# Mutating a minibinder against a Thermococcus rubrerythrin-domain protein

The target is the rubrerythrin diiron-binding domain-containing protein from Thermococcus.

Target sequence: MGLPKNVIENVNRLESEIDMVICVEITDKEVFEIAINSEIRAKEAYEKLASLVKSDIIGDELLFLAKEEDKHREIIERMAEKFTGENVEPKKIEIDIMGEFKVVAEKMAEAISKPDINIDEIYEISMQAELISEKLYKELAGYAATEKTKLLLEMLADMERNHYNMLRKQYDYIMRYPDVYKEEFYDQLMKDINFNF

Starting binder sequence: NEKLVRKEFKKLRKILKALVEGDDGLEELEAILEAILEISSKHDTKEMDFVRHNAQMNMMGVFSRMDVNELMDKVDNA

Computed backbone of the complex, before any changes:
């Protein structure tokens, strides 16, 4: 049984109106591969951004986020392995979310190629990346074939929202005290209390 | 007041050292962060506000540090 006729007709109409907005038929395995690749790129992006900041505290926060994205990759890989040998039917995923994801990914790639990227740009692109990742996992959860897959994807979405909240809280603090993370005194203060991310 | 802040940090470091030397799990980290938040809340200086802010940031990360095996077990048992 293929896709409903109305779904096919909507995809064709959208393609003719906006050129590239189509509903793509993909399997659960391909969904996991997309998610795995996105997490690998997120980890690498955070590692690169961490190398570009002068503050040890901000750098360590970005490295913490990189480790979290690698944890997401491991979770998704282990879930995908559990579905090996299960009957996996192709599913259509609306191309709009993948287009939005691509735009944010391209912005991140541009941002990390700038040797003089500033803290505002780092936080703005990082917050956008976390919001689009949350949206991706929520959309994928809506297509999940099992309650366990849906639960996992919803938990991943919540983790991405938490990362956004952490980035937002730090950015708000930086905006209130813009020179704190540039001053050696505050770096030394955190070392004195042996405080690590 | 800088002297007071430094005195409180020495107390905090002593508490943290005692906690870390005992058990190094997630519960110990959470307890350390709560102690930092309690001590820092007693002072209204920029230095203590900075420490409090960073403890809050780390506390937000504590719940994200759940082990992957524990997360997968929760999904498997759901």

All structures and effects on binding described here are computed estimates that remain untested by experiment.

## Round 1: V51->S/N54->Q

In helix 3 of the starting binder, the initial reference, V51 grazes target L189 and N54 rests against target M190. Introducing V51->S/N54->Q is predicted to lower affinity sharply. The variant has no reliable placement on the target. Losing valine's nonpolar surface or lengthening the amide side chain could be responsible.

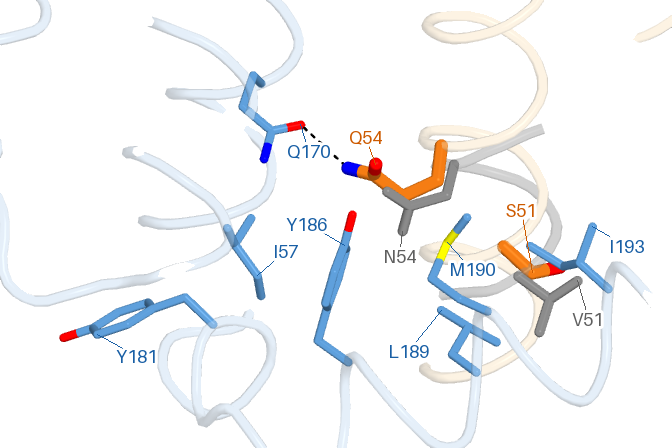
Binder V51->S/N54->Q, with old side chains in gray, new ones in orange and target residues, including L189 and M190, in blue. Only one of the repeated predictions is pictured each time, with dashes for its possible hydrogen bonds; the text counts only contacts that most of the models share.

## Round 2: L16->R/A78->Q

Binder L16, in helix 1, has no consistent target contact, while the terminal A78 brushes target K148 and L151. The prediction flags L16->R/A78->Q as a possible affinity gain, and the variant becomes the reference. R16 now meets target N194, and Q78 lies against target L151. Longer polar side chains plausibly extend the binder's reach, though neither mutation can be credited alone.

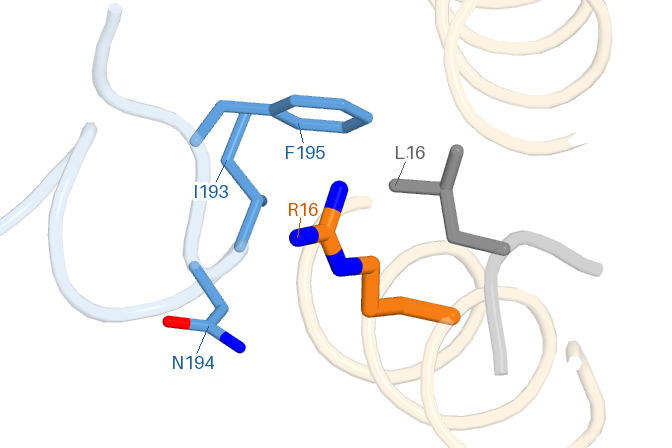
Binder L16->R with target I193, N194 and F195.

## Round 3: F9->L/I32->V

Binder F9, in helix 1, contacts target L189, D192 and I193, and I32, in helix 2, skims target F195. Carrying F9->L/I32->V, the binder is essentially unchanged in predicted binding, so the reference stays. L9 keeps only target L189, while V32 settles against target F195. Contacts gained and lost across the interface may roughly cancel.

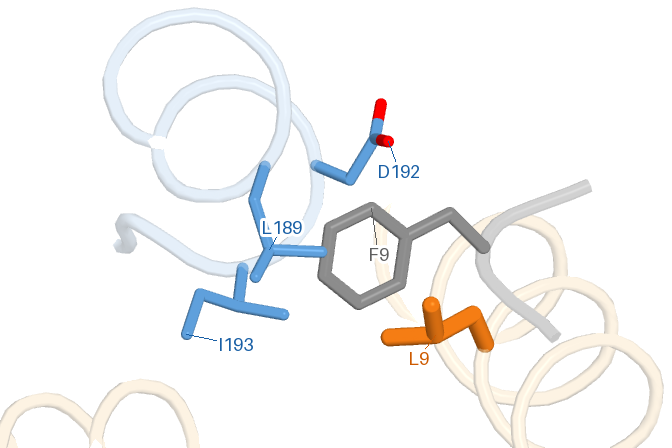
Binder F9->L with target L189, D192 and I193.

## Round 4: K46->Y/F50->D

In binder helix 3, K46 touches target Y177, and F50 sits among target I57, Y173, V180, Y181, Y186 and M190. On evaluation, K46->Y/F50->D greatly hurts modeled binding and is dropped. No dependable complex emerges. Burying a charged aspartate in this aromatic, hydrophobic pocket is the likelier cause, although Y46 may contribute.

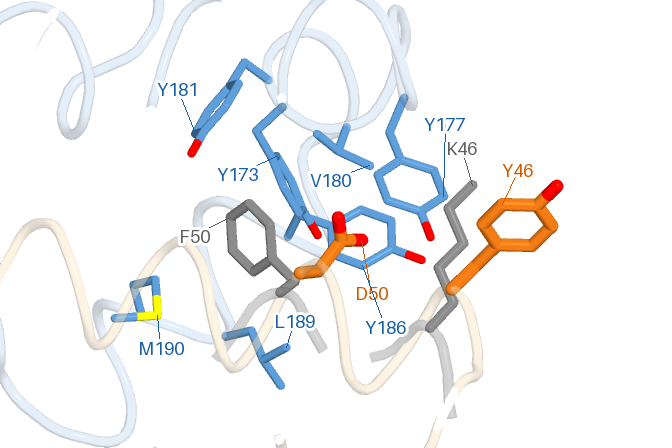
Binder K46->Y/F50->D, overlaid on the reference pose, with target Y173, Y177, Y181 and Y186.

## Round 5: L12->Y/L71->I

Binder L12, in helix 1, lightly touches target I193, and L71, in helix 3, contacts target M155. Applied to the reference, L12->Y/L71->I is predicted to be about neutral and is not adopted. Y12 reaches target F195, and I71 meets target I75, M155 and M159, but binder F9 and V51 lose target L189. Isoleucine presumably preserves the hydrophobic character that suits these methionines.

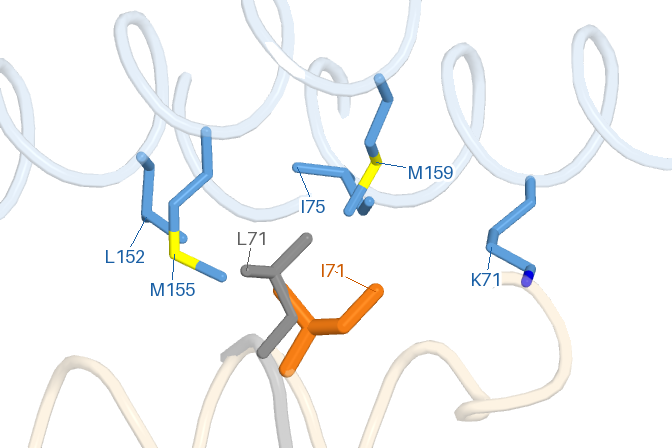
Binder L71->I with target I75, M155 and M159.

## Round 6: V51->L/V75->E

Binder V51 leans on target L189, while V75, late in helix 3, nestles among target M79, K148, L151 and L152. Introducing V51->L/V75->E lowers the expected affinity steeply, leaving the reference in place. The binder's position becomes uncertain. Glutamate probably pays to shed water in a mostly nonpolar site, despite the nearby lysine, and the larger L51 may also fit poorly.

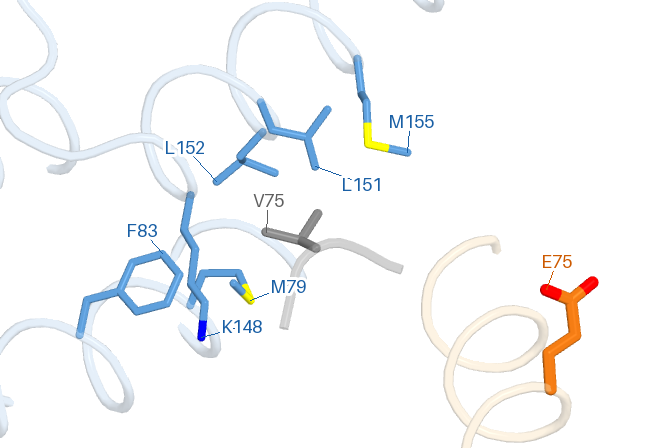
Binder V75->E, overlaid on the reference pose, with target M79, K148, L151 and L152.

## Round 7: E47->M/F50->I

Binder E47, in helix 3, lies against target F185, and F50 fills the target's tyrosine-rich pocket. E47->M/F50->I is flagged for a large predicted affinity loss and is set aside. Modeling yields no trustworthy bound arrangement. Isoleucine is nonpolar but smaller than phenylalanine, so hydrophobicity alone may not satisfy the pocket, although the mutation at 47 clouds that inference.

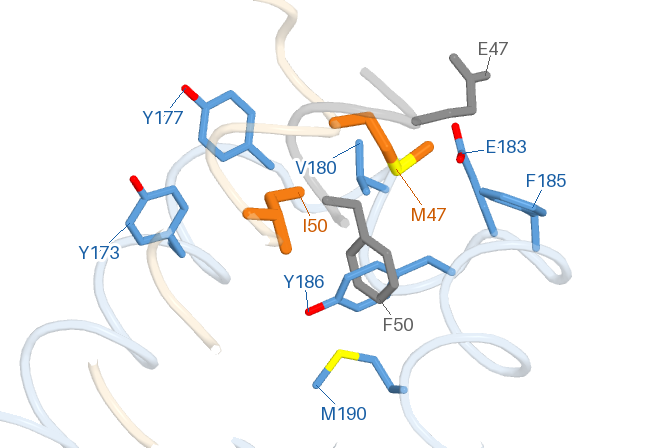
Binder E47->M/F50->I with target Y173, V180, F185 and Y186.

## Round 8: F9->L/F50->Y/L71->P

Binder F9 contacts target L189, D192 and I193, F50 occupies the aromatic pocket, and L71 touches target M155. Carrying F9->L/F50->Y/L71->P, the binder is severely impaired in predicted binding relative to the reference, which stands. It cannot be placed with confidence. F9->L is tolerated in round 3, so suspicion falls on proline disrupting helix 3, the tyrosine hydroxyl crowding the pocket, or both.

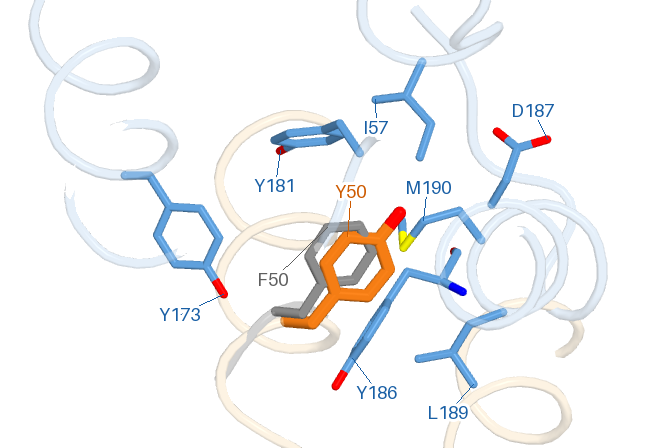
Binder F50->Y, overlaid on the reference pose, with target I57, Y173, Y181 and Y186.

## Round 9: E21->K/G61->M/M72->Q

Binder E21, in helix 1, has no stable target partner. In helix 3, G61 scarcely reaches target F64, M166 and F197, while M72 contacts target I75, R78 and M79. When evaluated, E21->K/G61->M/M72->Q greatly helps computed binding, and this variant becomes the reference.

M61 packs against target F64 and M166, Q72 retains only target I75, and K21 grazes target K67. The binder also shifts: its L19 and S64 gain target F64, and its R65 forms a salt bridge with target E68, while its L33, V51 and N54 leave target F195, L189 and M190, respectively. Methionine may fill a hydrophobic gap, and it favors a helix more than glycine does, but its effect is not isolated.

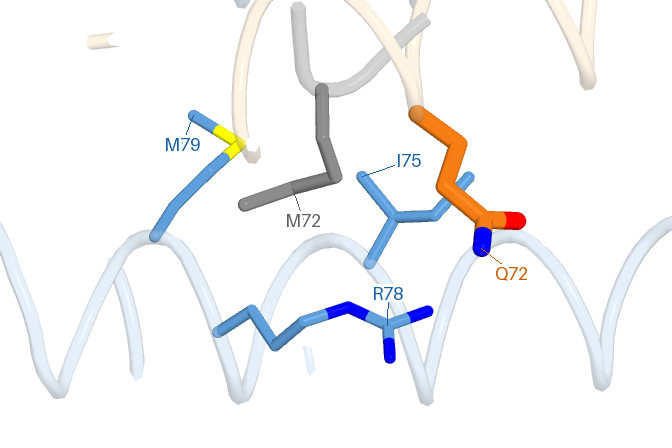
Binder M72->Q with target I75, R78 and M79.

## Round 10: R16->L/K46->I/Q78->A

Binder R16 now touches target I57 and pairs with target D60. K46 pairs with target E183 and touches target Y186, and Q78 contacts target F83 and K148. Applied here, R16->L/K46->I/Q78->A is predicted to be strongly detrimental and is discarded. The binder moves, L16 and I46 hold no steady contacts, and A78 only brushes target K148 and L151. Removing salt bridges is a plausible cost, and the result agrees with round 2, whose mutations are reversed here.

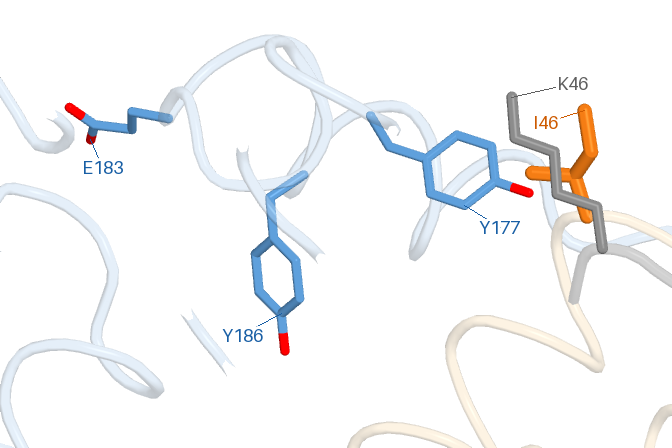
Binder K46->I with target Y177, E183 and Y186.

## Round 11: E70->D/L71->S

In binder helix 3, E70 touches target M155, and L71 is surrounded by target I75, L152, M155, L156 and M159. Introducing E70->D/L71->S markedly lowers predicted affinity, so neither mutation is kept. No convincing complex is obtained. A small, polar serine probably leaves this hydrophobic patch uncovered, and aspartate may also weaken the helix.

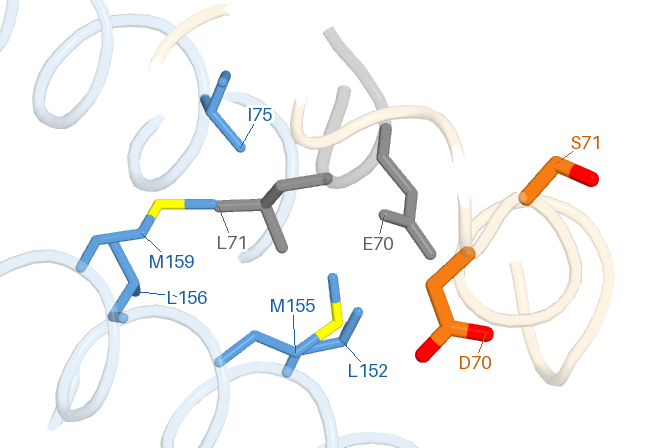
Binder E70->D/L71->S, overlaid on the reference pose, with target I75, L152, M155 and M159.

## Round 12: R13->K/E47->L

Binder R13, in helix 1, rests on target I193, and E47 on target F185. Modeling flags R13->K/E47->L for a possible large affinity loss, and the reference holds. The bound geometry is unresolved, so contacts offer no explanation. As in round 7, a nonpolar replacement for E47 accompanies a loss, hinting that glutamate matters there without proving it.

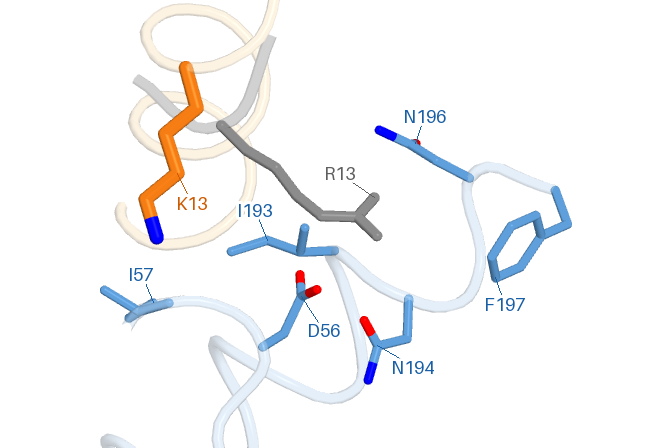
Binder R13->K, overlaid on the reference pose, with target D56, I57 and I193.

## Round 13: F9->A/R13->K/H53->N

Binder F9 now only skims target I57 and I193, and R13 contacts the latter. H53, in helix 3, lies against target K169, Q170 and Y173, hydrogen bonding to Q170. Carrying F9->A/R13->K/H53->N, the binder is heavily impaired in modeled binding and is not retained. It shifts, and none of the new residues keeps a steady contact. Asparagine may be unable to reproduce the packing and hydrogen bond of the histidine ring, though R13->K, shared with round 12, is also suspect.

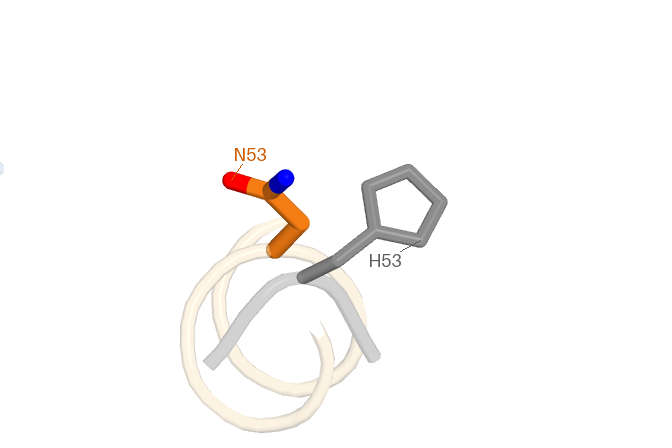
Binder H53->N, with the old binder overlaid on the new pose and no target residue near enough to draw.

## Round 14: D49->F/M57->K/R65->Y

Along binder helix 3, D49 grazes target Y173 and Y177, and M57 contacts target M166, K169 and Q170. R65 pairs with target E68 while lying against the like-charged target K71. On evaluation, D49->F/M57->K/R65->Y badly hurts predicted binding, and the reference remains.

In a shifted pose, F49 packs against both tyrosines, but K57 only brushes target I57, E61 and Q170, and Y65 hardly reaches target K71. The added aromatic packing apparently cannot offset the lost salt bridge and central contacts.

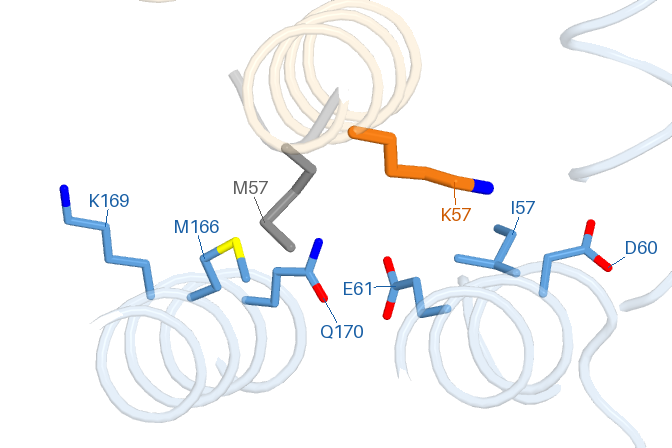
Binder M57->K with target E61, M166, K169 and Q170.

## Round 15: E27->D/K46->I/M61->R

Binder E27, in helix 2, makes no lasting target contact, K46 engages target E183 and Y186, and M61 touches target F64 and M166. Applied together, E27->D/K46->I/M61->R is predicted to be roughly neutral and is not carried forward. D27 stays unengaged, I46 skims target Y173, and R61 keeps target F64, while binder Q78 gains a hydrogen bond to target K148. Arginine's aliphatic stem may partly stand in for methionine. The K46 salt bridge seems dispensable, pointing to position 16 or 78 for the loss in round 10.

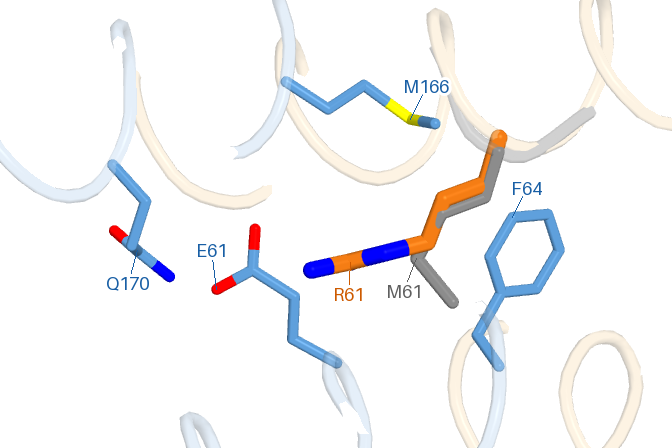
Binder M61->R with target E61, F64 and M166.

## Round 16: K46->I/S64->L/D76->W

In binder helix 3, K46 engages target E183 and Y186, and S64 touches target F64 and hydrogen bonds to target E68. D76 makes a salt bridge with target R78 and a backbone hydrogen bond with target K82. Introducing K46->I/S64->L/D76->W lowers computed affinity substantially, and the variant is dropped. Its placement is unreliable. Since K46->I is tolerated in round 15, replacing polar partners with bulky nonpolar groups at 64 or 76 is the likelier cause.

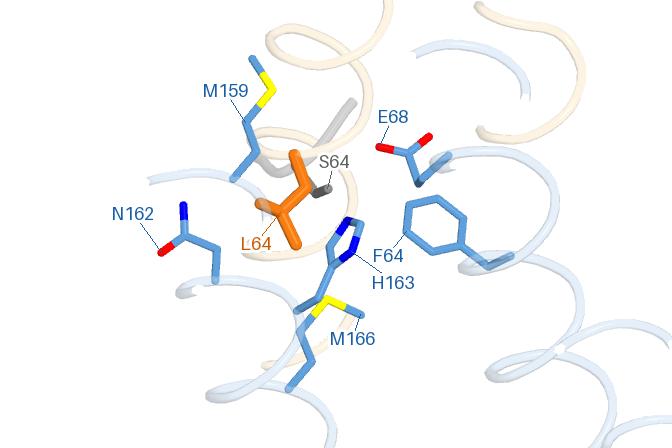
Binder S64->L, overlaid on the reference pose, with target F64, E68 and H163.

## Round 17: M57->R/S64->H/Q72->Y

Binder M57 contacts target M166, K169 and Q170, S64 engages target F64 and E68, and Q72 touches target I75. M57->R/S64->H/Q72->Y is flagged as making little predicted difference to affinity, so the reference is kept.

R57 forms a salt bridge with target E61 and hydrogen bonds to the backbone of target M166. H64 hydrogen bonds to target N162 and H163, and Y72 to target E74. However, binder H53 loses its packing against target K169 and Q170, and K46 leaves target Y186. These losses, with the cost of desolvating polar groups, may cancel the gains.

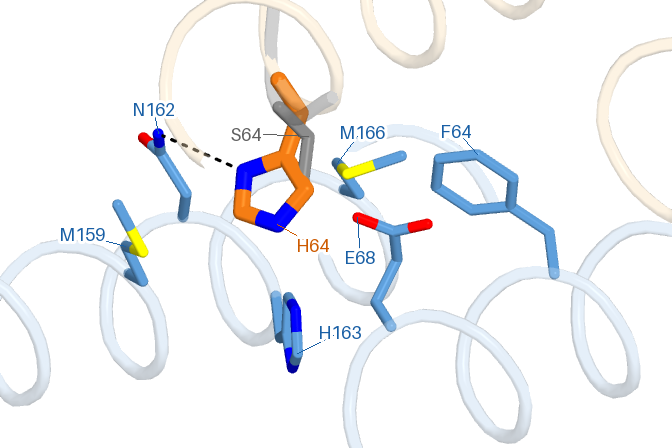
Binder S64->H with target F64, E68, N162 and H163.

## Round 18: K17->T/K21->T/K46->H

In binder helix 1, K17 forms salt bridges with target D56 and D60, and K21 grazes target K67. K46 engages target E183 and Y186. Carrying K17->T/K21->T/K46->H, the binder is far weaker in predicted binding than the reference, which stays. No well-defined complex results. Because K21 makes little contact and K46 appears replaceable, losing the charge and reach of K17 is the most plausible cause, though threonines may also destabilize helix 1.

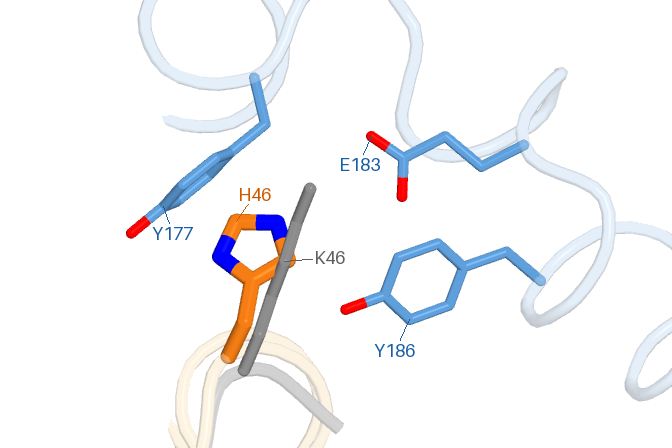
Binder K46->H, overlaid on the reference pose, with target Y177, E183 and Y186.

## The resulting design and what the target favors

The best design is that of round 9, which carries L16->R/E21->K/G61->M/M72->Q/A78->Q. It is predicted to bind far better than the start, through a confidently modeled interface.

Final binder sequence: NEKLVRKEFKKLRKIRKALVKGDDGLEELEAILEAILEISSKHDTKEMDFVRHNAQMNMMMVFSRMDVNELQDKVDNQ

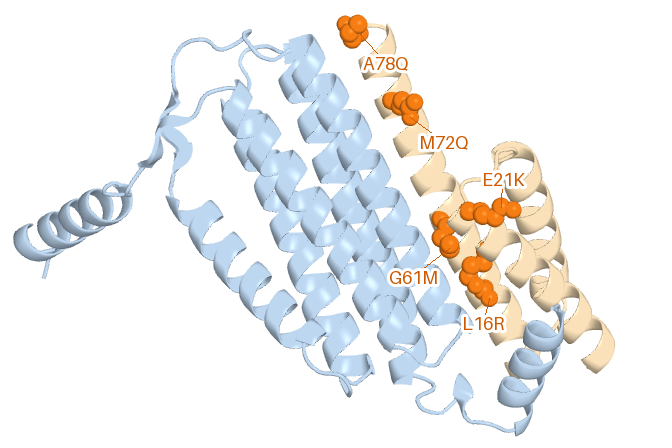
The final complex, with the target in pale blue, the binder in pale orange and side chains that differ from the start as orange spheres.

The predictions favor hydrophobic anchors along binder helix 3, although every round combines mutations and individual roles remain inferences. Phenylalanine at 50 suits the pocket lined by target Y173, V180, Y181 and Y186. Leucine at 71, or isoleucine in the earlier pose, and valine at 75 suit the nonpolar patch around target I75, M79, L152 and M155.

Between these anchors, the models favor histidine at 53 against target Q170 and Y173, and long side chains at 57 and 61 near target M166 and F64. Methionine serves at both and arginine appears tolerated, whereas lysine at 57 accompanies a large predicted loss. Position 64 seems to need a polar residue, such as serine or histidine.

Around this core, the predictions favor complementary charges: binder R16 and K17 facing the acidic patch of target D56 and D60, binder R65 facing target E68, and binder D76 facing target R78. They also support retaining binder R13, E47 and Q78, while positions 46 and 72 allow some latitude. They disfavor charged or small polar residues at the hydrophobic anchors, proline within helix 3, and bulky nonpolar groups at 64 or 76.